Interviewer: Which surface of the target does this binder cover?

Designer: A mostly helical face of CutA1, a divalent ion tolerance protein from Comamonadaceae. Alanines and leucines lie among charged and polar side chains there, with loops at the edge. All structures and outcomes here are computed predictions, not measurements.

Interviewer: The target sequence is: MPAGADTPNLCVVTTTVGSAQDARRLAQAAVHARLAACVQVETITSHFRWEGAVQEEAEWRLTCKTAPRAAEALLALLDEQHPYALPEMVVQRLQASPAYGQWVDGEVAP

The starting binder, a nanobody, is: QVQLQESGGGLVQAGGSLRLSCAASGSTSKPIFSGWYRQAPGKQREFVAISVGKLTYYAGSVKGRFTISRDNAKNTVYLQMNSLEPEDTAVYYCNVFAEFDEYWGQGTQVTVSA

Predicted starting complex, target first:
Amino acid sequence: MPAGADTPNLCVVTTTVGSAQDARRLAQAAVHARLAACVQVETITSHFRWEGAVQEEAEWRLTCKTAPRAAEALLALLDEQHPYALPEMVVQRLQASPAYGQWVDGEVAP
Amino acid sequence: QVQLQESGGGLVQAGGSLRLSCAASGSTSKPIFSGWYRQAPGKQREFVAISVGKLTYYAGSVKGRFTISRDNAKNTVYLQMNSLEPEDTAVYYCNVFAEFDEYWGQGTQVTVSA
């Protein structure tokens, strides 16, 4: 196996919020801070157990594309600005196509 | 609306220190982040430091030598630059983001001589 070819060149950070306004606020902050190259926002329906009962909620999911070196800082910004007491914060380390990975790396500041 | 004014740049010998200031006027919103970038002649603008709430992050080339800080009463963000090297020579730009608006200063020149 070639050395370095299997090293992740992309991190995807996923979080959810309860309003379109919060989704826009966090997405704009992350991109303007150059801690994410791209943030995609989707409307979702969440089913989960909370305080002893199953909940069903409309939410907004943010999928943030960033470089591995910036993932910690991105998580910190999202956590600091997050409206939830216990937000979803999921990090995936992935291999993107070389061109896309290079674009992401070039748009991210840290 | 919001205007950013950098100050504190100048000429300094290697090993010296400078403190940059960025004063914001006209702002009514607490910044989500404040930061510093720099641009050397013929090069792309590069990240130096960012402050998000109580957390700070630095470019690897300046970590341990530079410190970003903020005085909320004066609406001012600072960059303390210690152990300066000739490679730190650049125009330094202040960057502030408040809710949905991004602001940049006009820049202040820092020149580090050998």

Numbering runs sequentially along each chain, without an antibody scheme. Each mutant is compared with the parent, the best design so far. How would you tag Val52→Tyr + Phe97→Ser: better, worse or tie?

Designer: Predicted far worse. In the parent, CDR2's Val52 rests on target Leu77 and Glu80, while CDR3's Phe97 covers target Gln28, Ala29 and His32. The mutant has no reliable docked position. Tyrosine may crowd one site or serine leave the other bare.

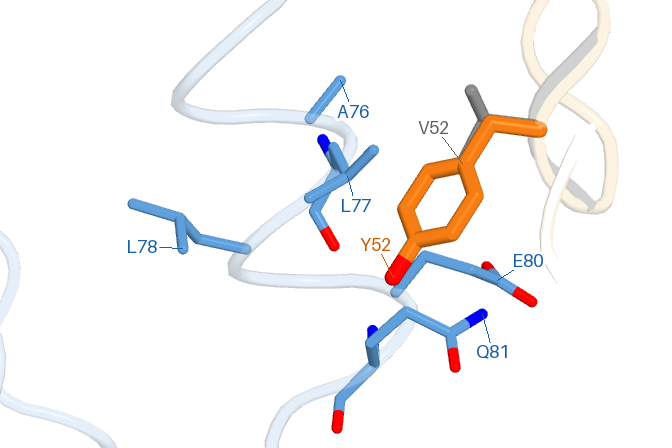
Val52→Tyr is overlaid on the parent's pose near target Leu77 and Glu80, with the old side chain gray, the new one orange and target residues blue. Throughout, dashed lines are the polar contacts of just the one model drawn; the description keeps to bonds found in a majority of the models.

Interviewer: Which way does Ile32→His + Ile50→Tyr shift affinity?

Designer: Sharply downward, the prediction says. Ile32 in CDR1 lies against target Ala29 and Gln81, and Ile50 in CDR2 just grazes target Ala33. With polar rings replacing both aliphatic side chains, no convincing complex emerges. Either could be responsible.

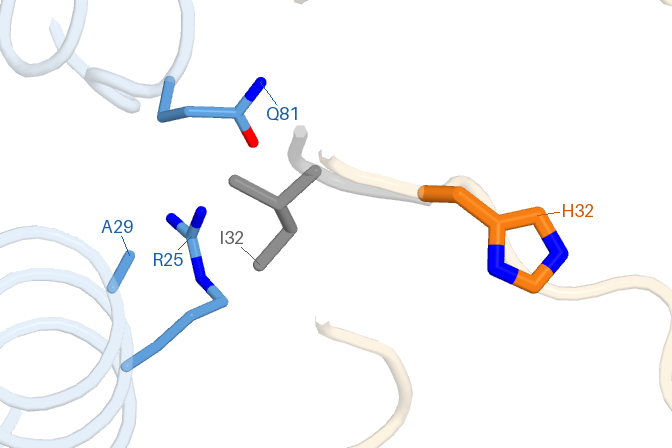
Ile32→His is overlaid on the parent's pose beside target Arg25, Ala29 and Gln81.

Interviewer: Suppose we swap in Phe97→Trp alone. Is that an upgrade?

Designer: No, a predicted downgrade. Tryptophan still covers target Gln28, Ala29 and His32, but the binder's Glu102 loses its packing and hydrogen bond with that histidine. The binder's Tyr57 gains contacts with target Leu35, Ala70 and the Ala109 backbone. I infer that the larger ring shifts how the binder sits.

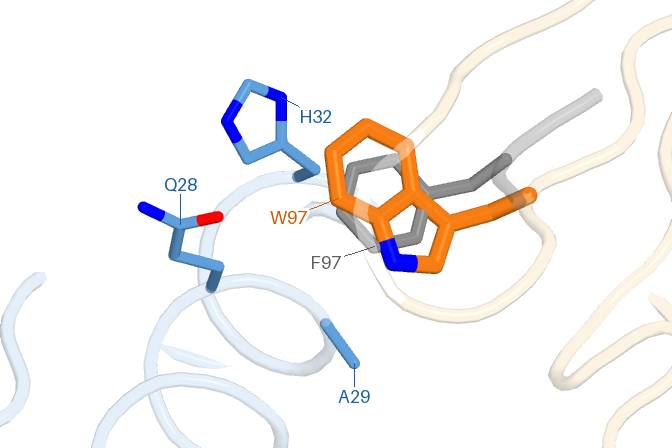
Phe97→Trp is shown with target Gln28, Ala29 and His32.

Interviewer: What would you anticipate from Ile32→Val + Phe100→Ile?

Designer: A predicted improvement, making this the new parent. Val32 keeps target Gln81 and trades Ala29 for Leu77, a good hydrophobic partner. In CDR3, Phe100 spans target Arg24, Arg25 and Gln28, whereas isoleucine touches only Arg25. The binder's Lys30 also gains a salt bridge to target Glu80. Smaller side chains may let the loops settle better, though I can't divide the credit.

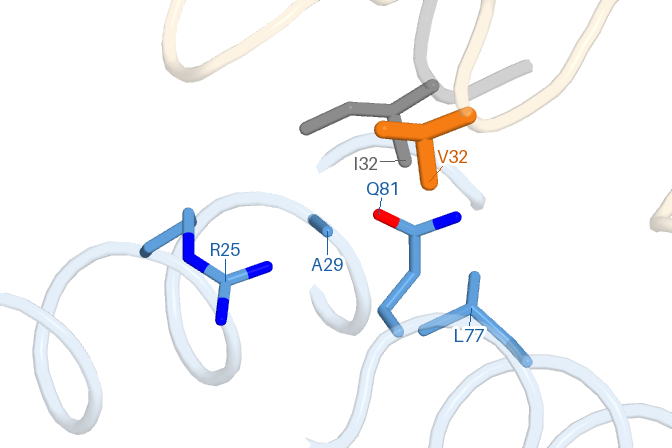
Ile32→Val is shown among target Arg25, Ala29, Leu77 and Gln81.

Interviewer: Tell me plainly, does Phe97→Gln help or harm?

Designer: It harms predicted binding greatly. The ring's packing against target Gln28, Ala29 and His32 gives way to an uncertain placement of the whole binder. This mutation stands alone, so the position clearly matters. A flexible amide probably can't replace that broad nonpolar face.

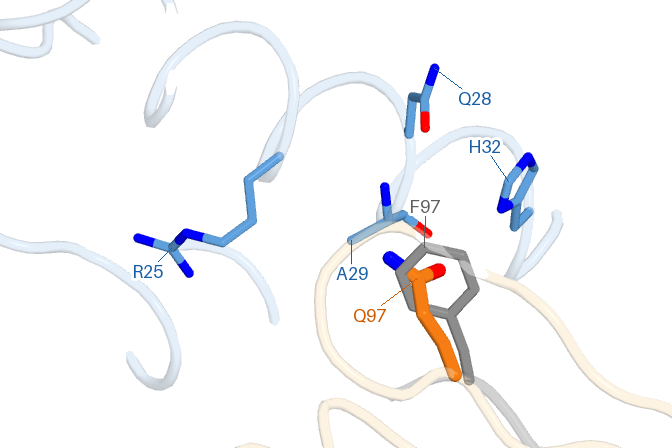
Phe97→Gln is shown beside target Arg25, Gln28, Ala29 and His32.

Interviewer: Should we expect Val32→Ala + Ile100→Pro to improve the binder?

Designer: No, expect a steep decline. Val32 sits on target Leu77 and Gln81, and Ile100 on target Arg25, but the mutant finds no dependable fit. Alanine may be too short to reach, and proline may bend CDR3 out of shape.

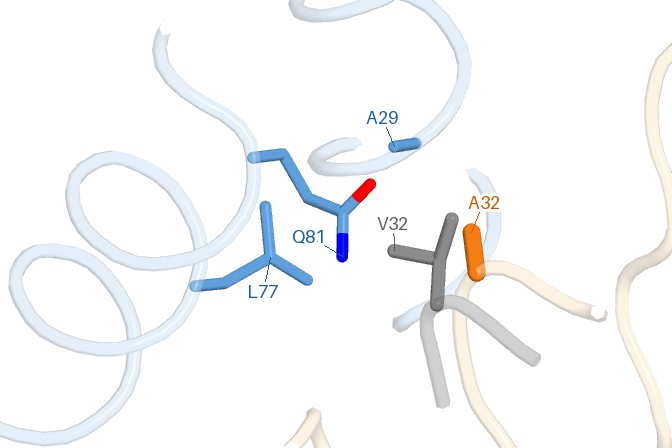
Val32→Ala is shown near target Ala29, Leu77 and Gln81.

Interviewer: Better, worse or tie for Val32→Tyr + Tyr58→Leu?

Designer: Much worse, as modelled, with no trustworthy docking. Tyrosine may be too bulky for valine's place by target Leu77 and Gln81. The parent's Tyr58, in CDR2, only brushes target Pro110, but it could support the binder's own structure, so I can't clear that mutation.

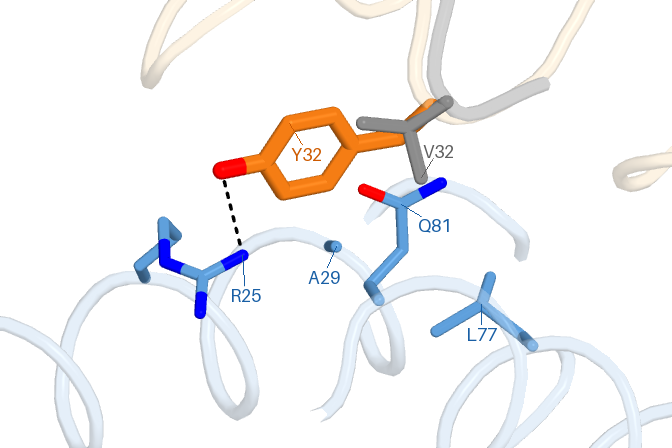
Val32→Tyr is shown among target Arg25, Ala29, Leu77 and Gln81.

Interviewer: Where does affinity go with Gly53→Arg + Phe97→Gln?

Designer: It likely drops a long way. The backbone of Gly53, in CDR2, hydrogen-bonds to target Glu80. Arginine could in principle pair with that acid, yet the complex is unresolved. Removing the ring from target Gln28, Ala29 and His32 with glutamine already does that alone, so we learn only that arginine offers no rescue.

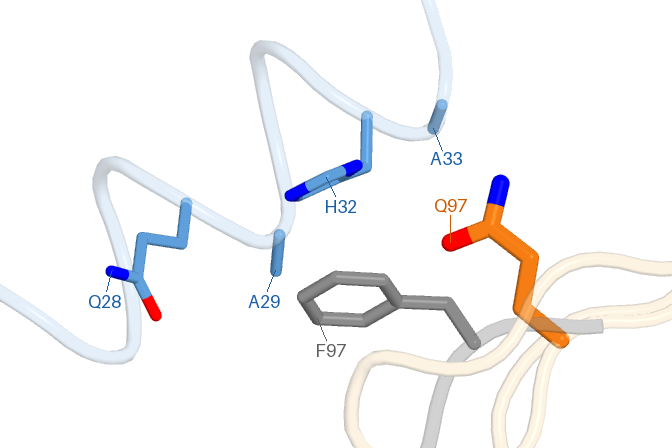
Phe97→Gln is shown with target Gln28, Ala29, His32 and Ala33.

Interviewer: Would Gly53→Arg + Phe97→Thr be an upgrade?

Designer: No, a large predicted downgrade, again without a credible pose. Threonine is probably too small to cover target Ala29 and His32 as phenylalanine does. Arginine's own effect beside target Glu80 remains unknown.

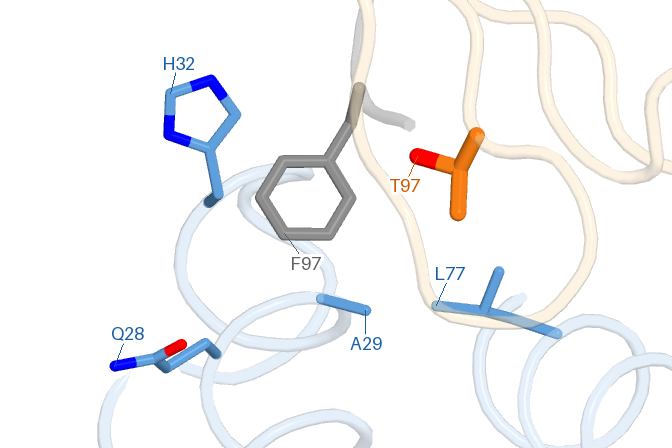
Phe97→Thr is shown near target Gln28, Ala29, His32 and Leu77.

Interviewer: What do you anticipate for Tyr57→Leu + Ala98→Ile?

Designer: Essentially no predicted change, so the parent stays. Tyr57 in CDR2 now leans on target Pro110, while leucine only skims target Leu35, Arg69 and Ala109. Position 98 in CDR3 makes no lasting contact either way. The ring at 57 seems dispensable, unless the mutations offset each other.

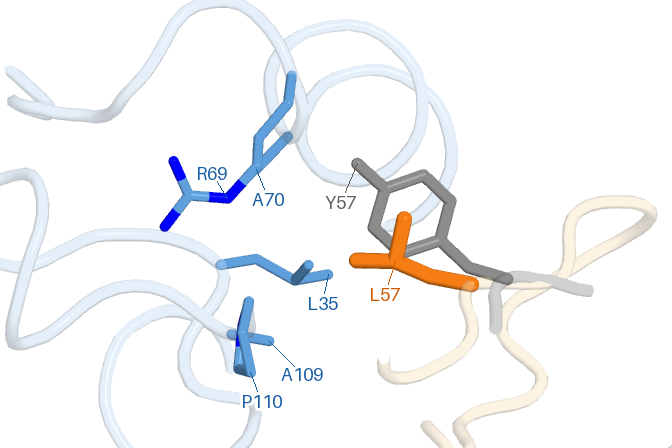
Tyr57→Leu is shown near target Leu35, Arg69, Ala109 and Pro110.

Interviewer: Does Lys30→His + Glu102→Gln help or harm?

Designer: It harms badly in the prediction, leaving the binding mode uncertain. Lys30 in CDR1 pairs with target Glu80, and Glu102 in CDR3 packs and hydrogen-bonds with target His32. Histidine is shorter than lysine and mostly neutral, so losing the salt bridge is a plausible cause. Glutamine can still hydrogen-bond, though its effect isn't isolated.

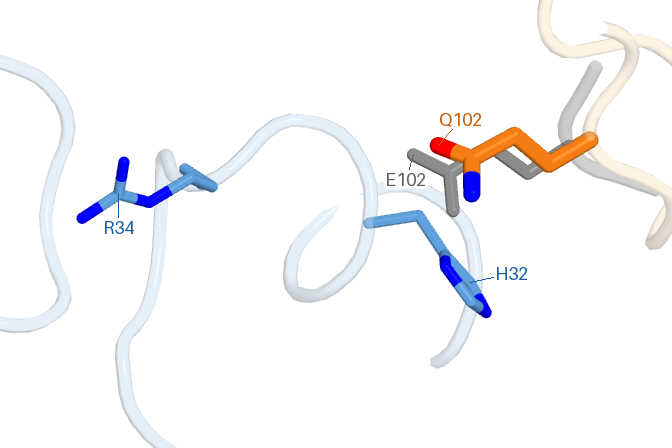
Glu102→Gln is shown beside target His32 and Arg34.

Interviewer: If we introduce Gly53→Ala + Tyr57→Leu, should the binder improve?

Designer: Yes, improvement is expected, and both carry forward. Glycine's backbone hydrogen bond to target Glu80 gives way to alanine packing on target Ala76 and Glu80. Position 57 moves from target Pro110 to Ala73. Compact nonpolar groups plausibly suit this alanine-rich helix. The earlier tie with Leu57 hints that Ala53 matters, but that mutant also carried Ile98.

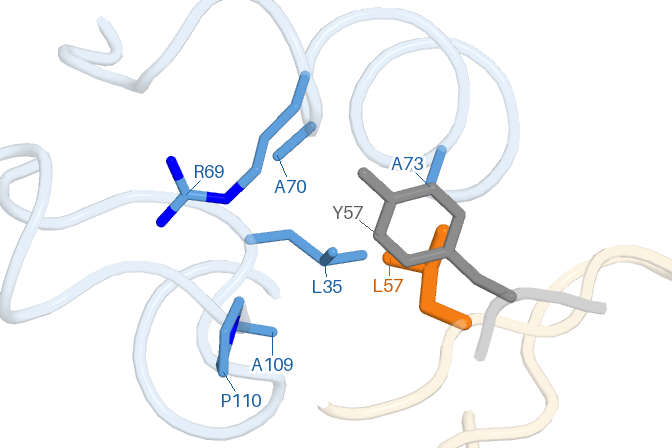
Tyr57→Leu is shown with target Leu35, Ala73, Ala109 and Pro110.

Interviewer: How would you tag Glu102→Leu?

Designer: Predicted better, and it becomes the parent. Glutamate both packs and hydrogen-bonds with target His32; leucine only packs. So that hydrogen bond is not essential. Leucine may cover the ring without the cost of stripping water from a charged group.

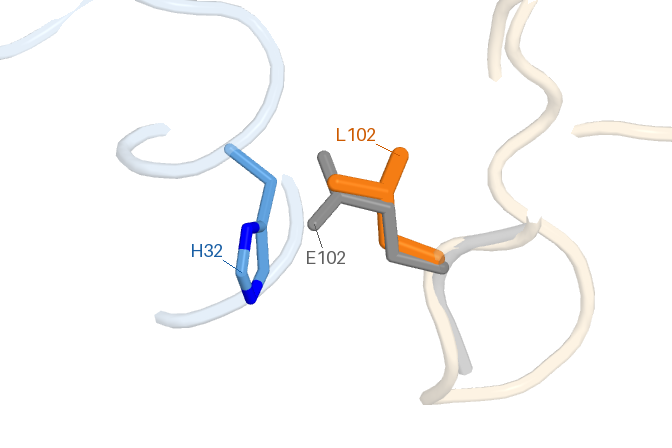
Glu102→Leu is shown against target His32.

Interviewer: Which direction for Phe33→Ile + Ile100→Trp?

Designer: Downward; affinity likely falls steeply, and no stable arrangement is predicted. Phe33 in CDR1 lies over target His32 and Ala33, and Ile100 now reaches target Arg24, Arg25 and Gln28. Isoleucine may underfill the first site, or tryptophan crowd the second.

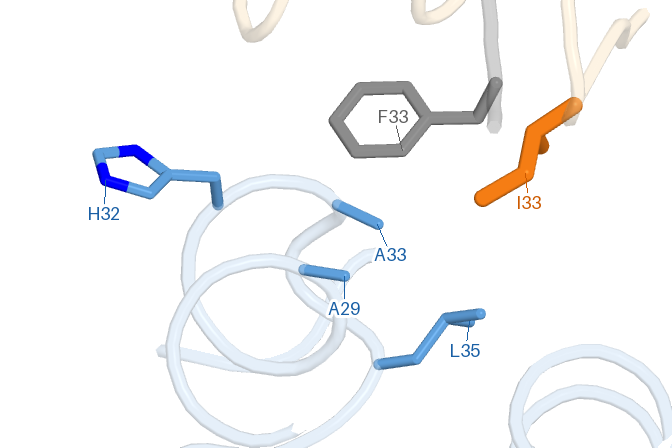
Phe33→Ile is shown near target Ala29, His32, Ala33 and Leu35.

Interviewer: Is Ile50→Leu + Ile100→Glu an upgrade?

Designer: Yes, a predicted upgrade, and both are kept. Leu50 retains target Ala33 and adds Leu35, extending the hydrophobic contact. Where Ile100 lies along target Arg24, Arg25 and Gln28, glutamate packs on Gln21 and Arg25, hydrogen-bonds to Gln21 and makes a backbone hydrogen bond with Arg24. An acid plausibly suits those positive surroundings, although no salt bridge appears. The binder's Phe33 also gains target Ala29. Either mutation could drive the gain.

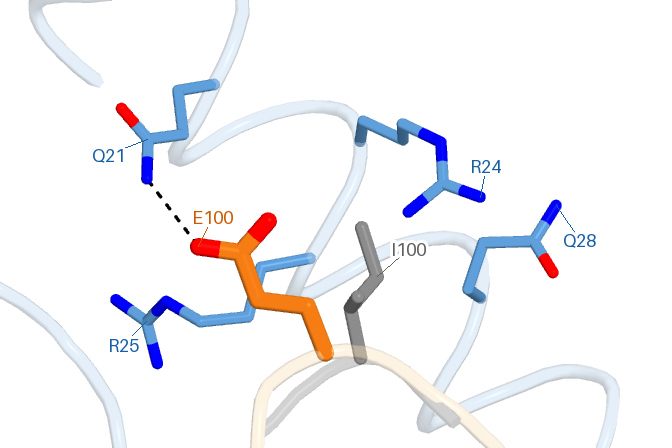
Ile100→Glu is shown with target Gln21, Arg24, Arg25 and Gln28.

Interviewer: What outcome do you anticipate from Phe33→Leu + Leu102→Tyr?

Designer: A large predicted decline, with the binder's placement in doubt. Phe33 covers target Ala29, His32 and Ala33, and Leu102 meets the same histidine. Shrinking one and enlarging the other may spoil the fit around it. Both mutants lacking Phe33 fare badly, though each carries another mutation.

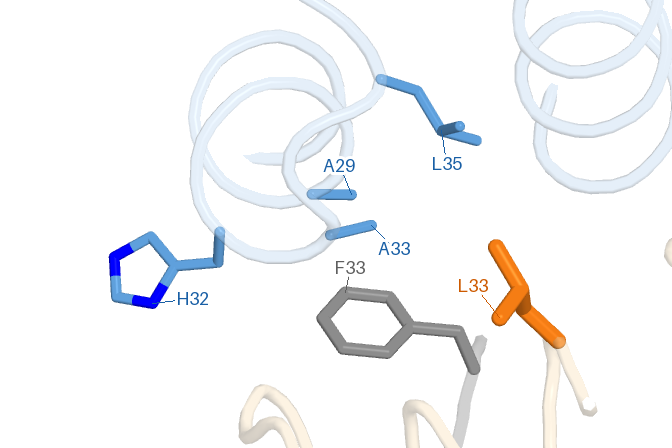
Phe33→Leu is shown beside target Ala29, His32, Ala33 and Leu35.

Interviewer: Does Val32→Ile + Phe97→Leu help or harm?

Designer: It harms predicted binding severely. Ile32 keeps target Gln81 but loses Leu77, and Leu97 keeps target Ala29 but loses Gln28 and His32. Elsewhere, the binder's Phe33 leaves target Ala29, Leu50 leaves target Ala33, and Glu100 loses its hydrogen bond to target Gln21. The starting design accommodates Ile32, so I suspect mainly the missing ring.

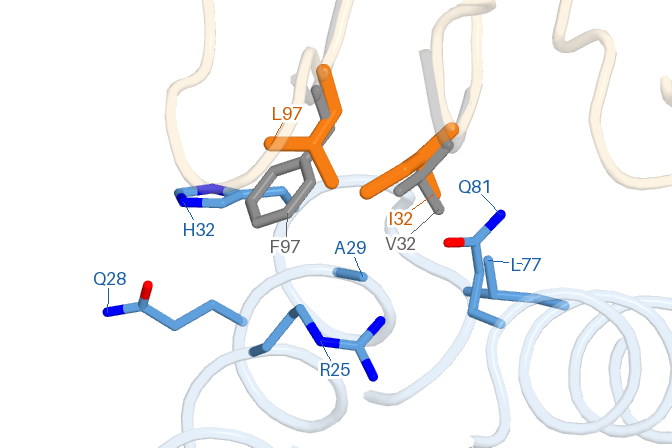
Val32→Ile + Phe97→Leu is shown with target Gln28, Ala29, His32, Leu77 and Gln81.

Interviewer: Which design comes out best overall?

Designer: The one carrying Ile32→Val + Ile50→Leu + Gly53→Ala + Tyr57→Leu + Phe100→Glu + Glu102→Leu. It is predicted to bind far better than the start, with a confidently modelled interface.

Its sequence is: QVQLQESGGGLVQAGGSLRLSCAASGSTSKPVFSGWYRQAPGKQREFVALSVAKLTLYAGSVKGRFTISRDNAKNTVYLQMNSLEPEDTAVYYCNVFAEEDLYWGQGTQVTVSA

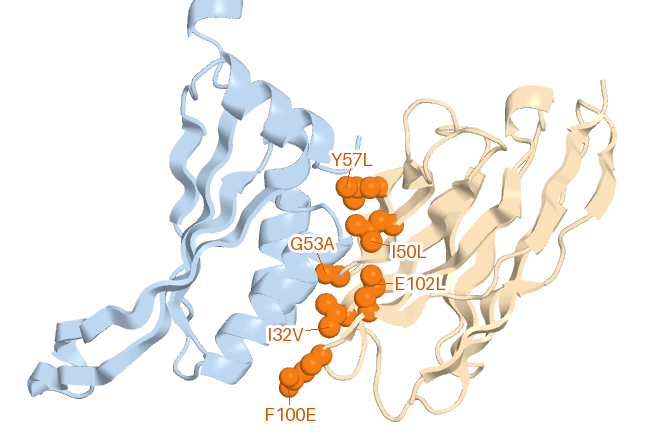
The whole final complex is shown with the target pale blue, the binder pale orange and side chains differing from the start as orange spheres.

Interviewer: So what does this target want from a binder?

Designer: The predictions favor phenylalanines at binder positions 33 and 97, covering the helix around target Ala29 and His32, with Leu102 alongside. The evidence is firmest at 97, where tryptophan and glutamine each lose on their own.

Around that core they favor modest nonpolar side chains: the binder's Val32 and Val52 on target Leu77, Leu50 on target Ala33 and Leu35, and Ala53, Leu55 and Leu57 along the helix bearing target Ala73 and Ala76. Framework Tyr37 and Phe47, never varied, meet the target's loops at Arg34, Ala109 and Pro110. Charges fit at the edges, with the binder's Lys30 facing target Glu80 and Glu100 near target Gln21 and the arginines.

They disfavor replacing either central phenylalanine. More tentatively, because those mutations come in pairs, avoid new rings at binder positions 32, 50, 52 and 102, alanine at 32, proline or tryptophan at 100, and giving up the lysine at 30.